The target is YbdO, a LysR-family transcriptional regulator from Klebsiella pneumoniae.

Target sequence: MIYGPPLFCSVNSHVMINQLCHQANLQIEHHNLTTTESAEELLAYRQADLVFTRMPITNRATICQPYQTVQTLAVCRAGHPRRETLTSVESLAQEFFTHYITNDPVIQRVQQSSIAWLNPRNIAFRSDSFMTILNMINKTDLIGFLPSYLYDFISPTMQLHAINIDNLFPDITIYINYHHASSQNHFLTELITILMNDREASRPQFNHSE

Starting binder: NRREELEKLFEESEQEVLEIMYKLAQNFAEKFKKAKDPEERIKVLLKMLGMSPFGDEAFMEMMQEFLEEVLEEESQ

The predicted pose of the binder on its target:
Amino acid sequence: MIYGPPLFCSVNSHVMINQLCHQANLQIEHHNLTTTESAEELLAYRQADLVFTRMPITNRATICQPYQTVQTLAVCRAGHPRRETLTSVESLAQEFFTHYITNDPVIQRVQQSSIAWLNPRNIAFRSDSFMTILNMINKTDLIGFLPSYLYDFISPTMQLHAINIDNLFPDITIYINYHHASSQNHFLTELITILMNDREASRPQFNHSE
Amino acid sequence: NRREELEKLFEESEQEVLEIMYKLAQNFAEKFKKAKDPEERIKVLLKMLGMSPFGDEAFMEMMQEFLEEVLEEESQ
Repeated sequence: MIYGPPLFCSVNSHVMINQLCHQANLQIEHHNLTTTESAEELLAYRQADLVFTRMPITNRATICQPYQTVQTLAVCRAGHPRRETLTSVESLAQEFFTHYITNDPVIQRVQQSSIAWLNPRNIAFRSDSFMTILNMINKTDLIGFLPSYLYDFISPTMQLHAINIDNLFPDITIYINYHHASSQNHFLTELITILMNDREASRPQFNHSE
Repeated sequence: NRREELEKLFEESEQEVLEIMYKLAQNFAEKFKKAKDPEERIKVLLKMLGMSPFGDEAFMEMMQEFLEEVLEEESQ
């Protein structure tokens, strides 16, 4: 069983999973985990073999490894009239923005980090529907924010432009977690190897969270 | 003023938002269908699950329905 905070859905894809399950006896379930303590309990009681988290687990019985680094990108529609001049925090700060209303504490921390340069009076549209946010970005000159993995996935469909300004937001690390005793499970370690082979390496300091 | 214009655009946008949801869900399913290797399909699924913090219930249901259709076609 695989669990992760909002990175996994329960998907009824038995045909593909059965190809791996015949080799590894694997089930994928999605649960929205609210704390790292929930992830620790799932692993400790063997309710999950593998858990993805956005905060490191420091429990000595858990192996915690960086899986993926997520950047937060500022984006606009491809036809934005100033897109070629949005090259600095100072120029970006003059624009108007969307704001995604969410209870997700990791997203909230990223949003709070923008207080240093984003005037709240320049937030022109607020919604708790991310798809509504995307539609407004596509229809207007408003600036929005997307995680890097969603930008790569959405941009072909919506003709979005990523605004290239370094260090607007702190990076988020996604961690893969499993019980240290599970290291002897050859099927689990093979799956982890497959998943880890496609990631870009993060800086070594992040990799030492285990 | 700008806020009033944006509120009017939002009120008129329900059908446009549904079309965006549909296009995105369809594109996920096409990438899943084109990924023939089990390893590549797991990678597509993990990217799709990355929509979960941002997707509403209707969007996640569309994604699941399209994926089930792909799997049903392949099992026949």

Every structure and outcome here is a computer prediction, not a laboratory measurement.

Problem: With the starting binder as the reference, what happens on changing lysine 31 to arginine in helix 1 and leucine 49 to alanine in helix 2?

Solution: Predicted affinity increases, and this variant becomes the reference. Arg31 keeps lysine's contact with target Phe153. Ala49 rests against target His30, where leucine had no steady partner, so a smaller side chain may fit better.

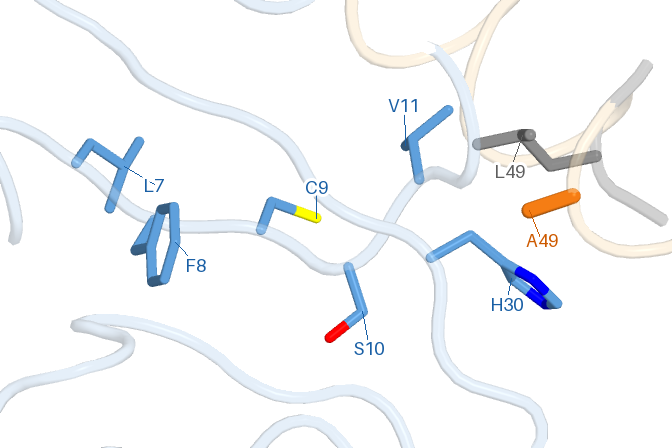
Leucine 49 to alanine near target Cys9 and His30, with the old side chain gray, the new orange and target residues blue. Dashes in these pictures mark polar contacts in a single prediction; a bond that most other predictions lack is treated as absent in the text.

Problem: What follows from isoleucine 20 to leucine, phenylalanine 54 to tyrosine and alanine 58 to glutamine, one in each helix?

Solution: Computed binding goes up, giving a new reference. Tyr54 keeps phenylalanine's hydrophobic neighbors, target Tyr100, Ile107, Phe130, Pro147 and Leu150. Leu20 retains target Met158 but loses Asn135, and position 58 remains unengaged. The binder shifts, and its Glu40 no longer crowds the like-charged target Asp198, which may help.

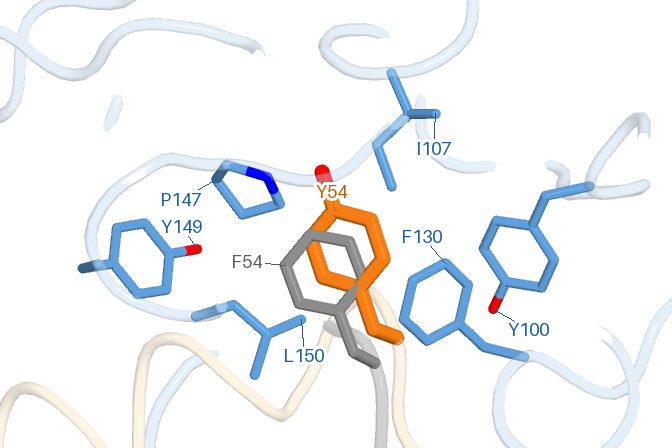
Phenylalanine 54 to tyrosine among target Tyr100, Phe130 and Leu150.

Problem: How does helix 1 take leucine 6 to glutamate, leucine 9 to arginine and glutamate 16 to tyrosine?

Solution: Predicted affinity decreases sharply, so the reference stays. Position 6 loses target Ala124 and Leu142, and position 9 loses Met136; charges probably suit these nonpolar partners poorly. Tyr16 also gives up glutamate's hydrogen bond to target Asn135 and salt bridge to Lys139.

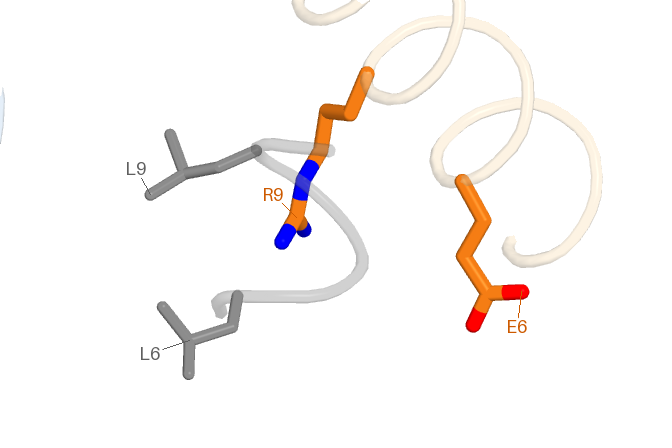
Leucine 6 to glutamate and leucine 9 to arginine, with the old binder laid onto the new pose and no target residue close enough to draw.

Problem: What about serine 13 to leucine, serine 52 to glycine and methionine 60 to isoleucine, across the three helices?

Solution: The variant is far inferior by the score and is dropped. Leu13 loses serine's faint touch on target Asn135, and Gly52 has no side chain to meet target Pro6 and Phe8. Ile60 reaches target Asn12, but the binder moves, and its Leu6 and Leu9 lose their hydrophobic partners.

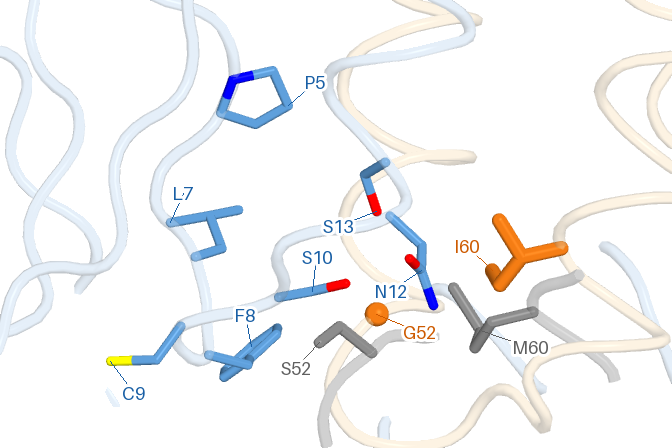
Serine 52 to glycine and methionine 60 to isoleucine near target Phe8 and Asn12.

Problem: How do arginine 2 to glutamate and glutamate 16 to arginine, both in helix 1, fare?

Solution: The predicted effect is strongly negative, and neither is kept. Position 2 loses only a marginal contact with target Phe96. Arg16 forfeits the bonds to target Asn135 and Lys139, and probably repels that lysine. Binder Leu6 and Leu9 again come loose.

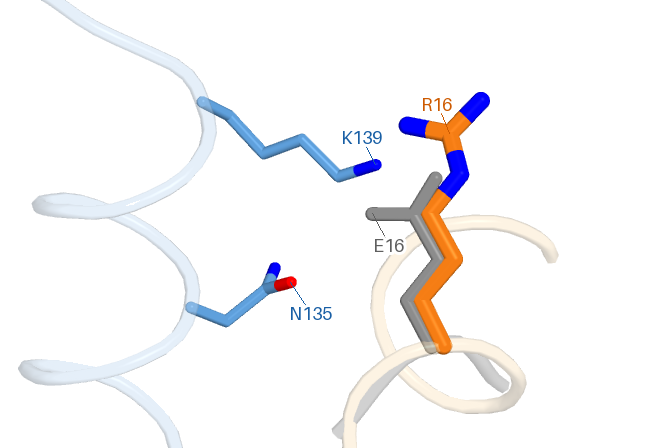
Glutamate 16 to arginine beside target Asn135 and Lys139.

Problem: What comes of serine 13 to valine, leucine 45 to isoleucine and glutamate 68 to aspartate, one per helix?

Solution: Computed binding goes down steeply, and the reference holds. Ile45 gains target Ile28, and position 68 has no partner either way. Val13 no longer grazes target Asn135, and binder Leu6 and Leu9 detach. As with Leu13, a bulkier residue may unseat helix 1, though neither is tested alone.

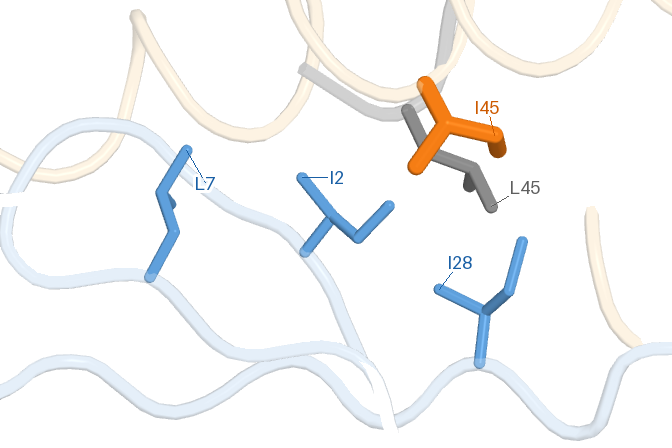
Leucine 45 to isoleucine near target Ile28.

Problem: What if serine 13 to valine accompanies proline 38 to threonine and methionine 48 to lysine in helix 2, plus aspartate 56 to leucine in a loop?

Solution: The set is computed to be highly unfavorable and is discarded. No reliable binding arrangement emerges, so the new contacts are unknown. Previously Pro38 lay against target Gln19 and Leu20, Asp56 brushed target Ser129, and Met48 was unengaged. Val13 recurs, but the cause remains uncertain.

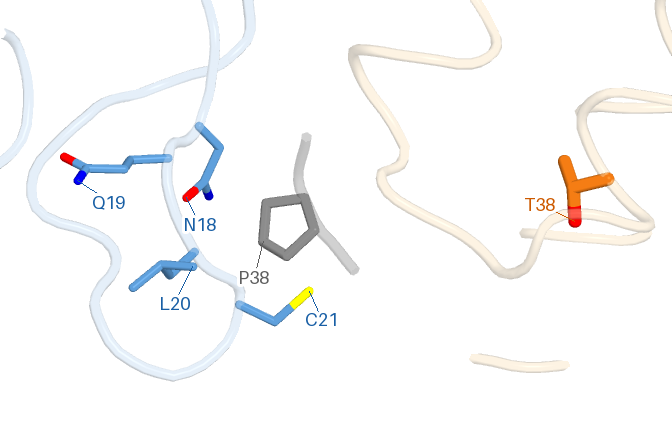
Proline 38 to threonine near target Gln19 and Leu20, with the variant laid onto the earlier pose.

Problem: What is the effect of leucine 6 to isoleucine, lysine 47 to leucine and glutamine 64 to arginine, in helices 1, 2 and 3 respectively?

Solution: This variant is superior by the score and becomes the reference. Ile6 keeps target Leu142 and trades Ala124 for the larger Phe125 and Met136. Leu47 meets target Phe153, where lysine had no steady partner. This added hydrophobic packing plausibly outweighs the losses: position 64 leaves target His30, and binder Arg31 loses its hydrogen bond to the target Asp152 backbone.

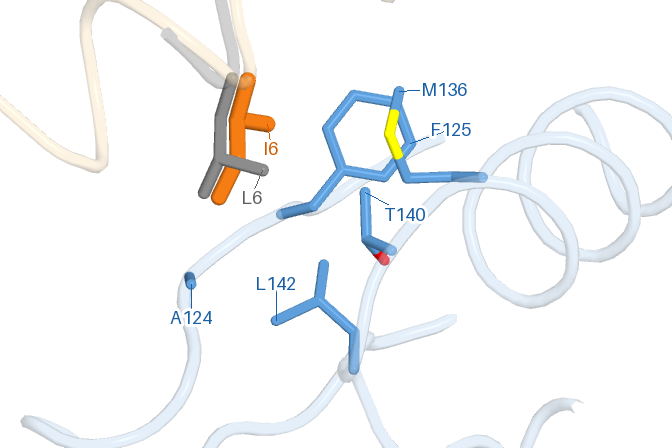
Leucine 6 to isoleucine among target Phe125, Met136 and Leu142.

Problem: Where do glutamate 16 to glutamine, leucine 20 to glutamate and arginine 31 to alanine, all in helix 1, lead?

Solution: Predicted affinity decreases greatly, leaving the reference in place. Neutral Gln16 cannot form the salt bridge to target Lys139 and only skims Asn135. Glu20 loosens from target Met131 and Met158, probably too nonpolar for a charge. Ala31 loses just a faint contact with target Phe153.

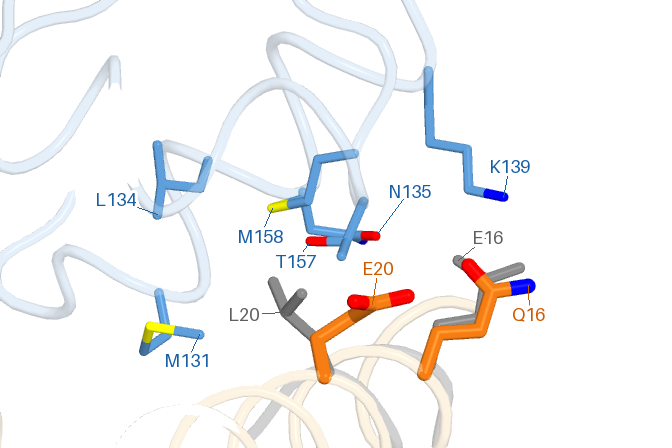
Leucine 20 to glutamate and glutamate 16 to glutamine near target Met131, Lys139 and Met158.

Problem: How about arginine 31 to lysine in helix 1 and leucine 71 to isoleucine in helix 3?

Solution: Computed binding is essentially unchanged, and the reference is retained. Both mutations preserve their chemistry at peripheral sites. Arg31 only grazed target Phe153, while Lys31 and both residues at 71 lack steady partners.

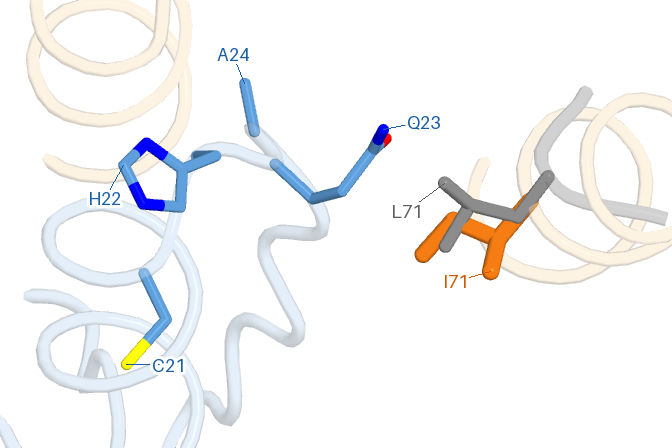
Leucine 71 to isoleucine near target His22 and Gln23.

Problem: What results from isoleucine 6 to lysine and leucine 24 to valine in helix 1, with arginine 64 to isoleucine in helix 3?

Solution: The predicted effect is negative, so none is adopted. Lys6 loses target Phe125, Met136 and Leu142, again suggesting that a charge fits badly here. The shorter Val24 keeps target Met131, Phe153 and Ile154 but misses Thr157. Ile64 adds only a light touch on target His14.

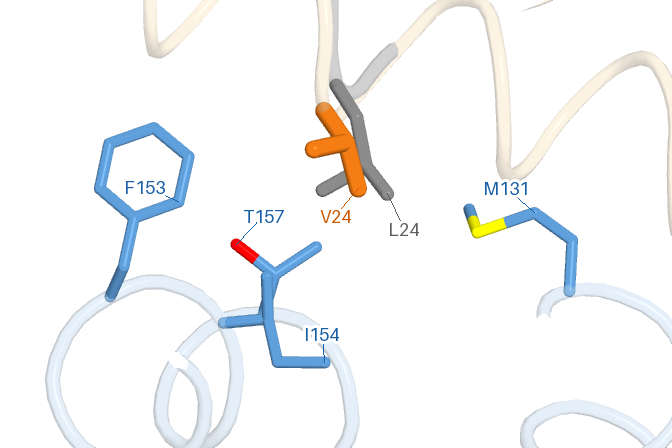
Leucine 24 to valine beside target Met131, Phe153, Ile154 and Thr157.

Problem: What happens with leucine 9 to valine (helix 1), proline 53 to tryptophan (helix 2), glycine 55 to methionine (loop) and glutamate 68 to glutamine (helix 3)?

Solution: The combination is computed to be favorable and becomes the reference. Trp53 trades target Asp104 for Leu7, Arg54 and Ile174, while proline's backbone hydrogen bond to target Tyr100 passes to binder Tyr54. Met55 reaches target Phe130 and Met131, where glycine had no steady contact. Val9 adds target Thr140, and position 68 stays free. The two larger side chains probably fill unused hydrophobic space.

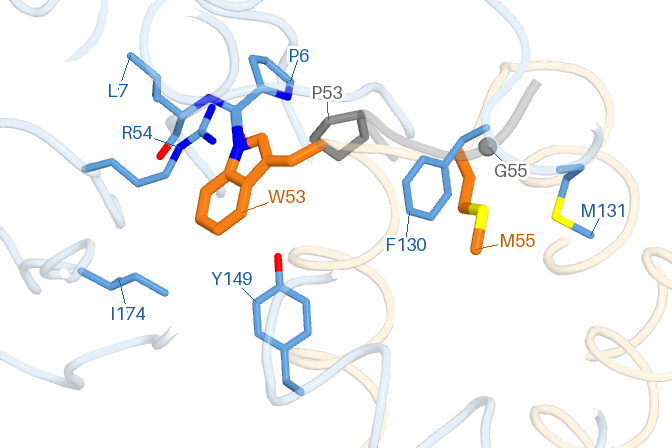
Proline 53 to tryptophan and glycine 55 to methionine near target Leu7, Phe130, Met131 and Ile174.

Problem: How does the binder respond to phenylalanine 32 to aspartate in helix 1, with isoleucine 42 to serine and leucine 47 to histidine in helix 2?

Solution: Computed binding goes down markedly, and the reference stands. Small, polar Ser42 abandons target Leu20 and Leu191 for Asp198, and binder Lys43 loses its salt bridge to that aspartate. His47 keeps target Phe153 and adds Tyr149. Position 32 has no steady target contact, though a charge there could disturb the binder's fold.

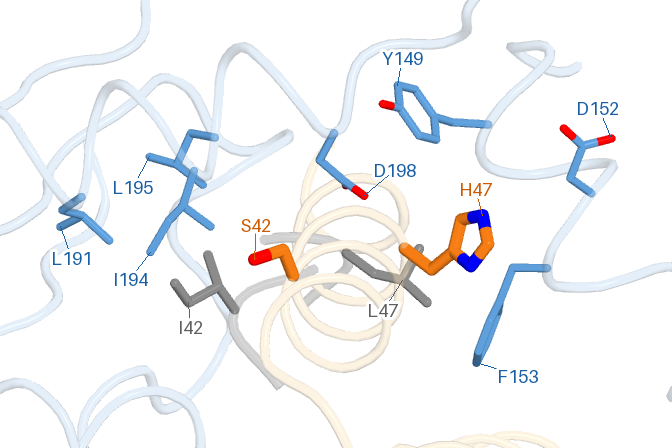
Isoleucine 42 to serine and leucine 47 to histidine near target Phe153, Leu191 and Asp198.

Problem: What about arginine 2 to alanine in helix 1, with leucine 45 to phenylalanine and tyrosine 54 to leucine in helix 2?

Solution: The variant is inferior by the score and is set aside. Ala2 loses target Phe96, and Phe45 exchanges target Met16 for Ile28. Leu54 keeps most of tyrosine's partners and gains packing on target Tyr100 but misses Leu150, perhaps filling the pocket less well than a ring.

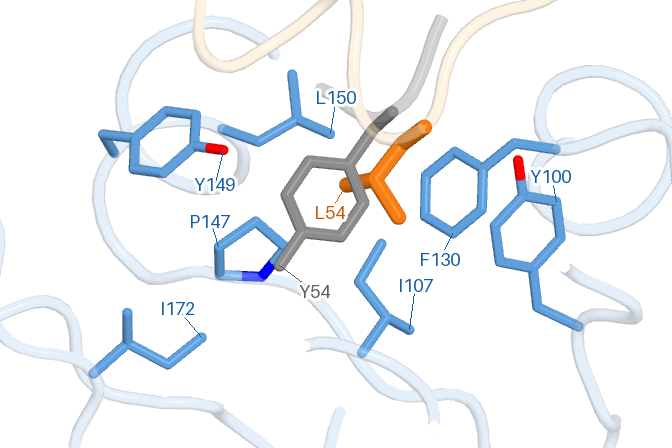
Tyrosine 54 to leucine among target Tyr100, Phe130 and Leu150.

Problem: What follows from phenylalanine 32 to methionine (helix 1), methionine 48 to asparagine and tyrosine 54 to valine (helix 2), and methionine 55 to valine (loop)?

Solution: Predicted affinity decreases substantially, so the reference remains. Val54 keeps only target Phe130 and Pro147, losing Ile107, Leu150 and the backbone bond to Tyr100. Val55 holds target Met131 but not Phe130. Both valines seem too short, while positions 32 and 48 stay unengaged.

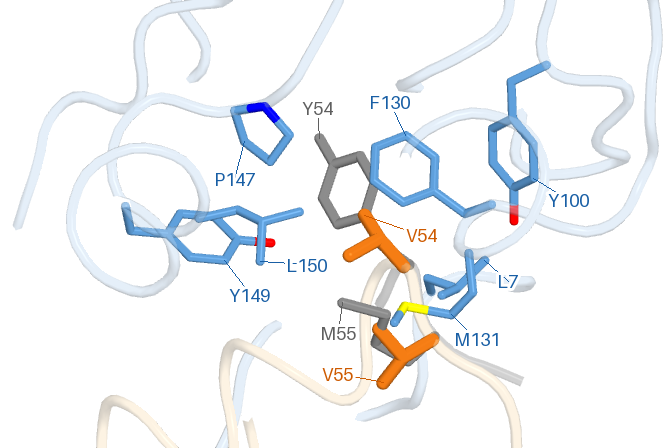
Tyrosine 54 to valine and methionine 55 to valine near target Tyr100, Phe130 and Met131.

The best design is the variant that introduced Trp53 and Met55, and its predicted binding is far above that of the starting binder.

Final binder: NRREEIEKVFEESEQEVLELMYKLAQNFAERFKKAKDPEERIKVLLLMAGMSWYMDEQFMEMMREFLQEVLEEESQ

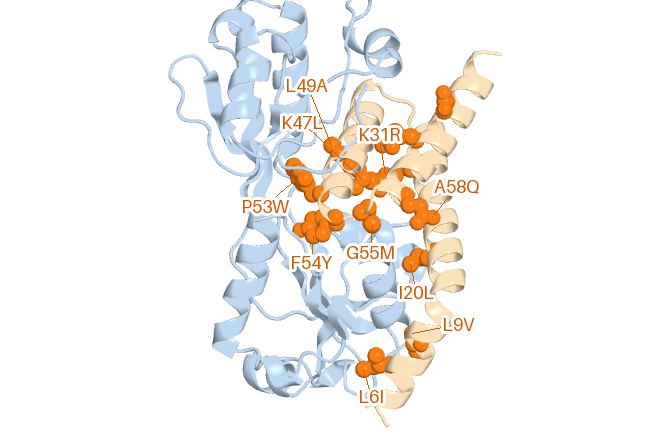
The final complex, with the target pale blue, the binder pale orange and side chains that differ from the start as orange spheres.

Because mutations come in groups, individual preferences are inferences. The predictions favor hydrophobic residues along binder helix 1: positions 6 and 9 against the target patch around Met136, and 20 and 24 against Met131 and its neighbors. They also favor Glu16, paired with target Asn135 and Lys139, and a small serine at 13.

In helix 2 and the following loop, they favor nonpolar residues at 42 and 47, facing target Leu191 and Phe153, and alanine at 49. Large side chains are preferred at 53 to 55, with an aromatic ring at 54 beside target Phe130 and Leu150. Helix 3 makes little contact. The predictions argue against charges at binder positions 6, 9 and 20, bulk at 13, replacing Glu16, and shrinking 42, 54 or 55.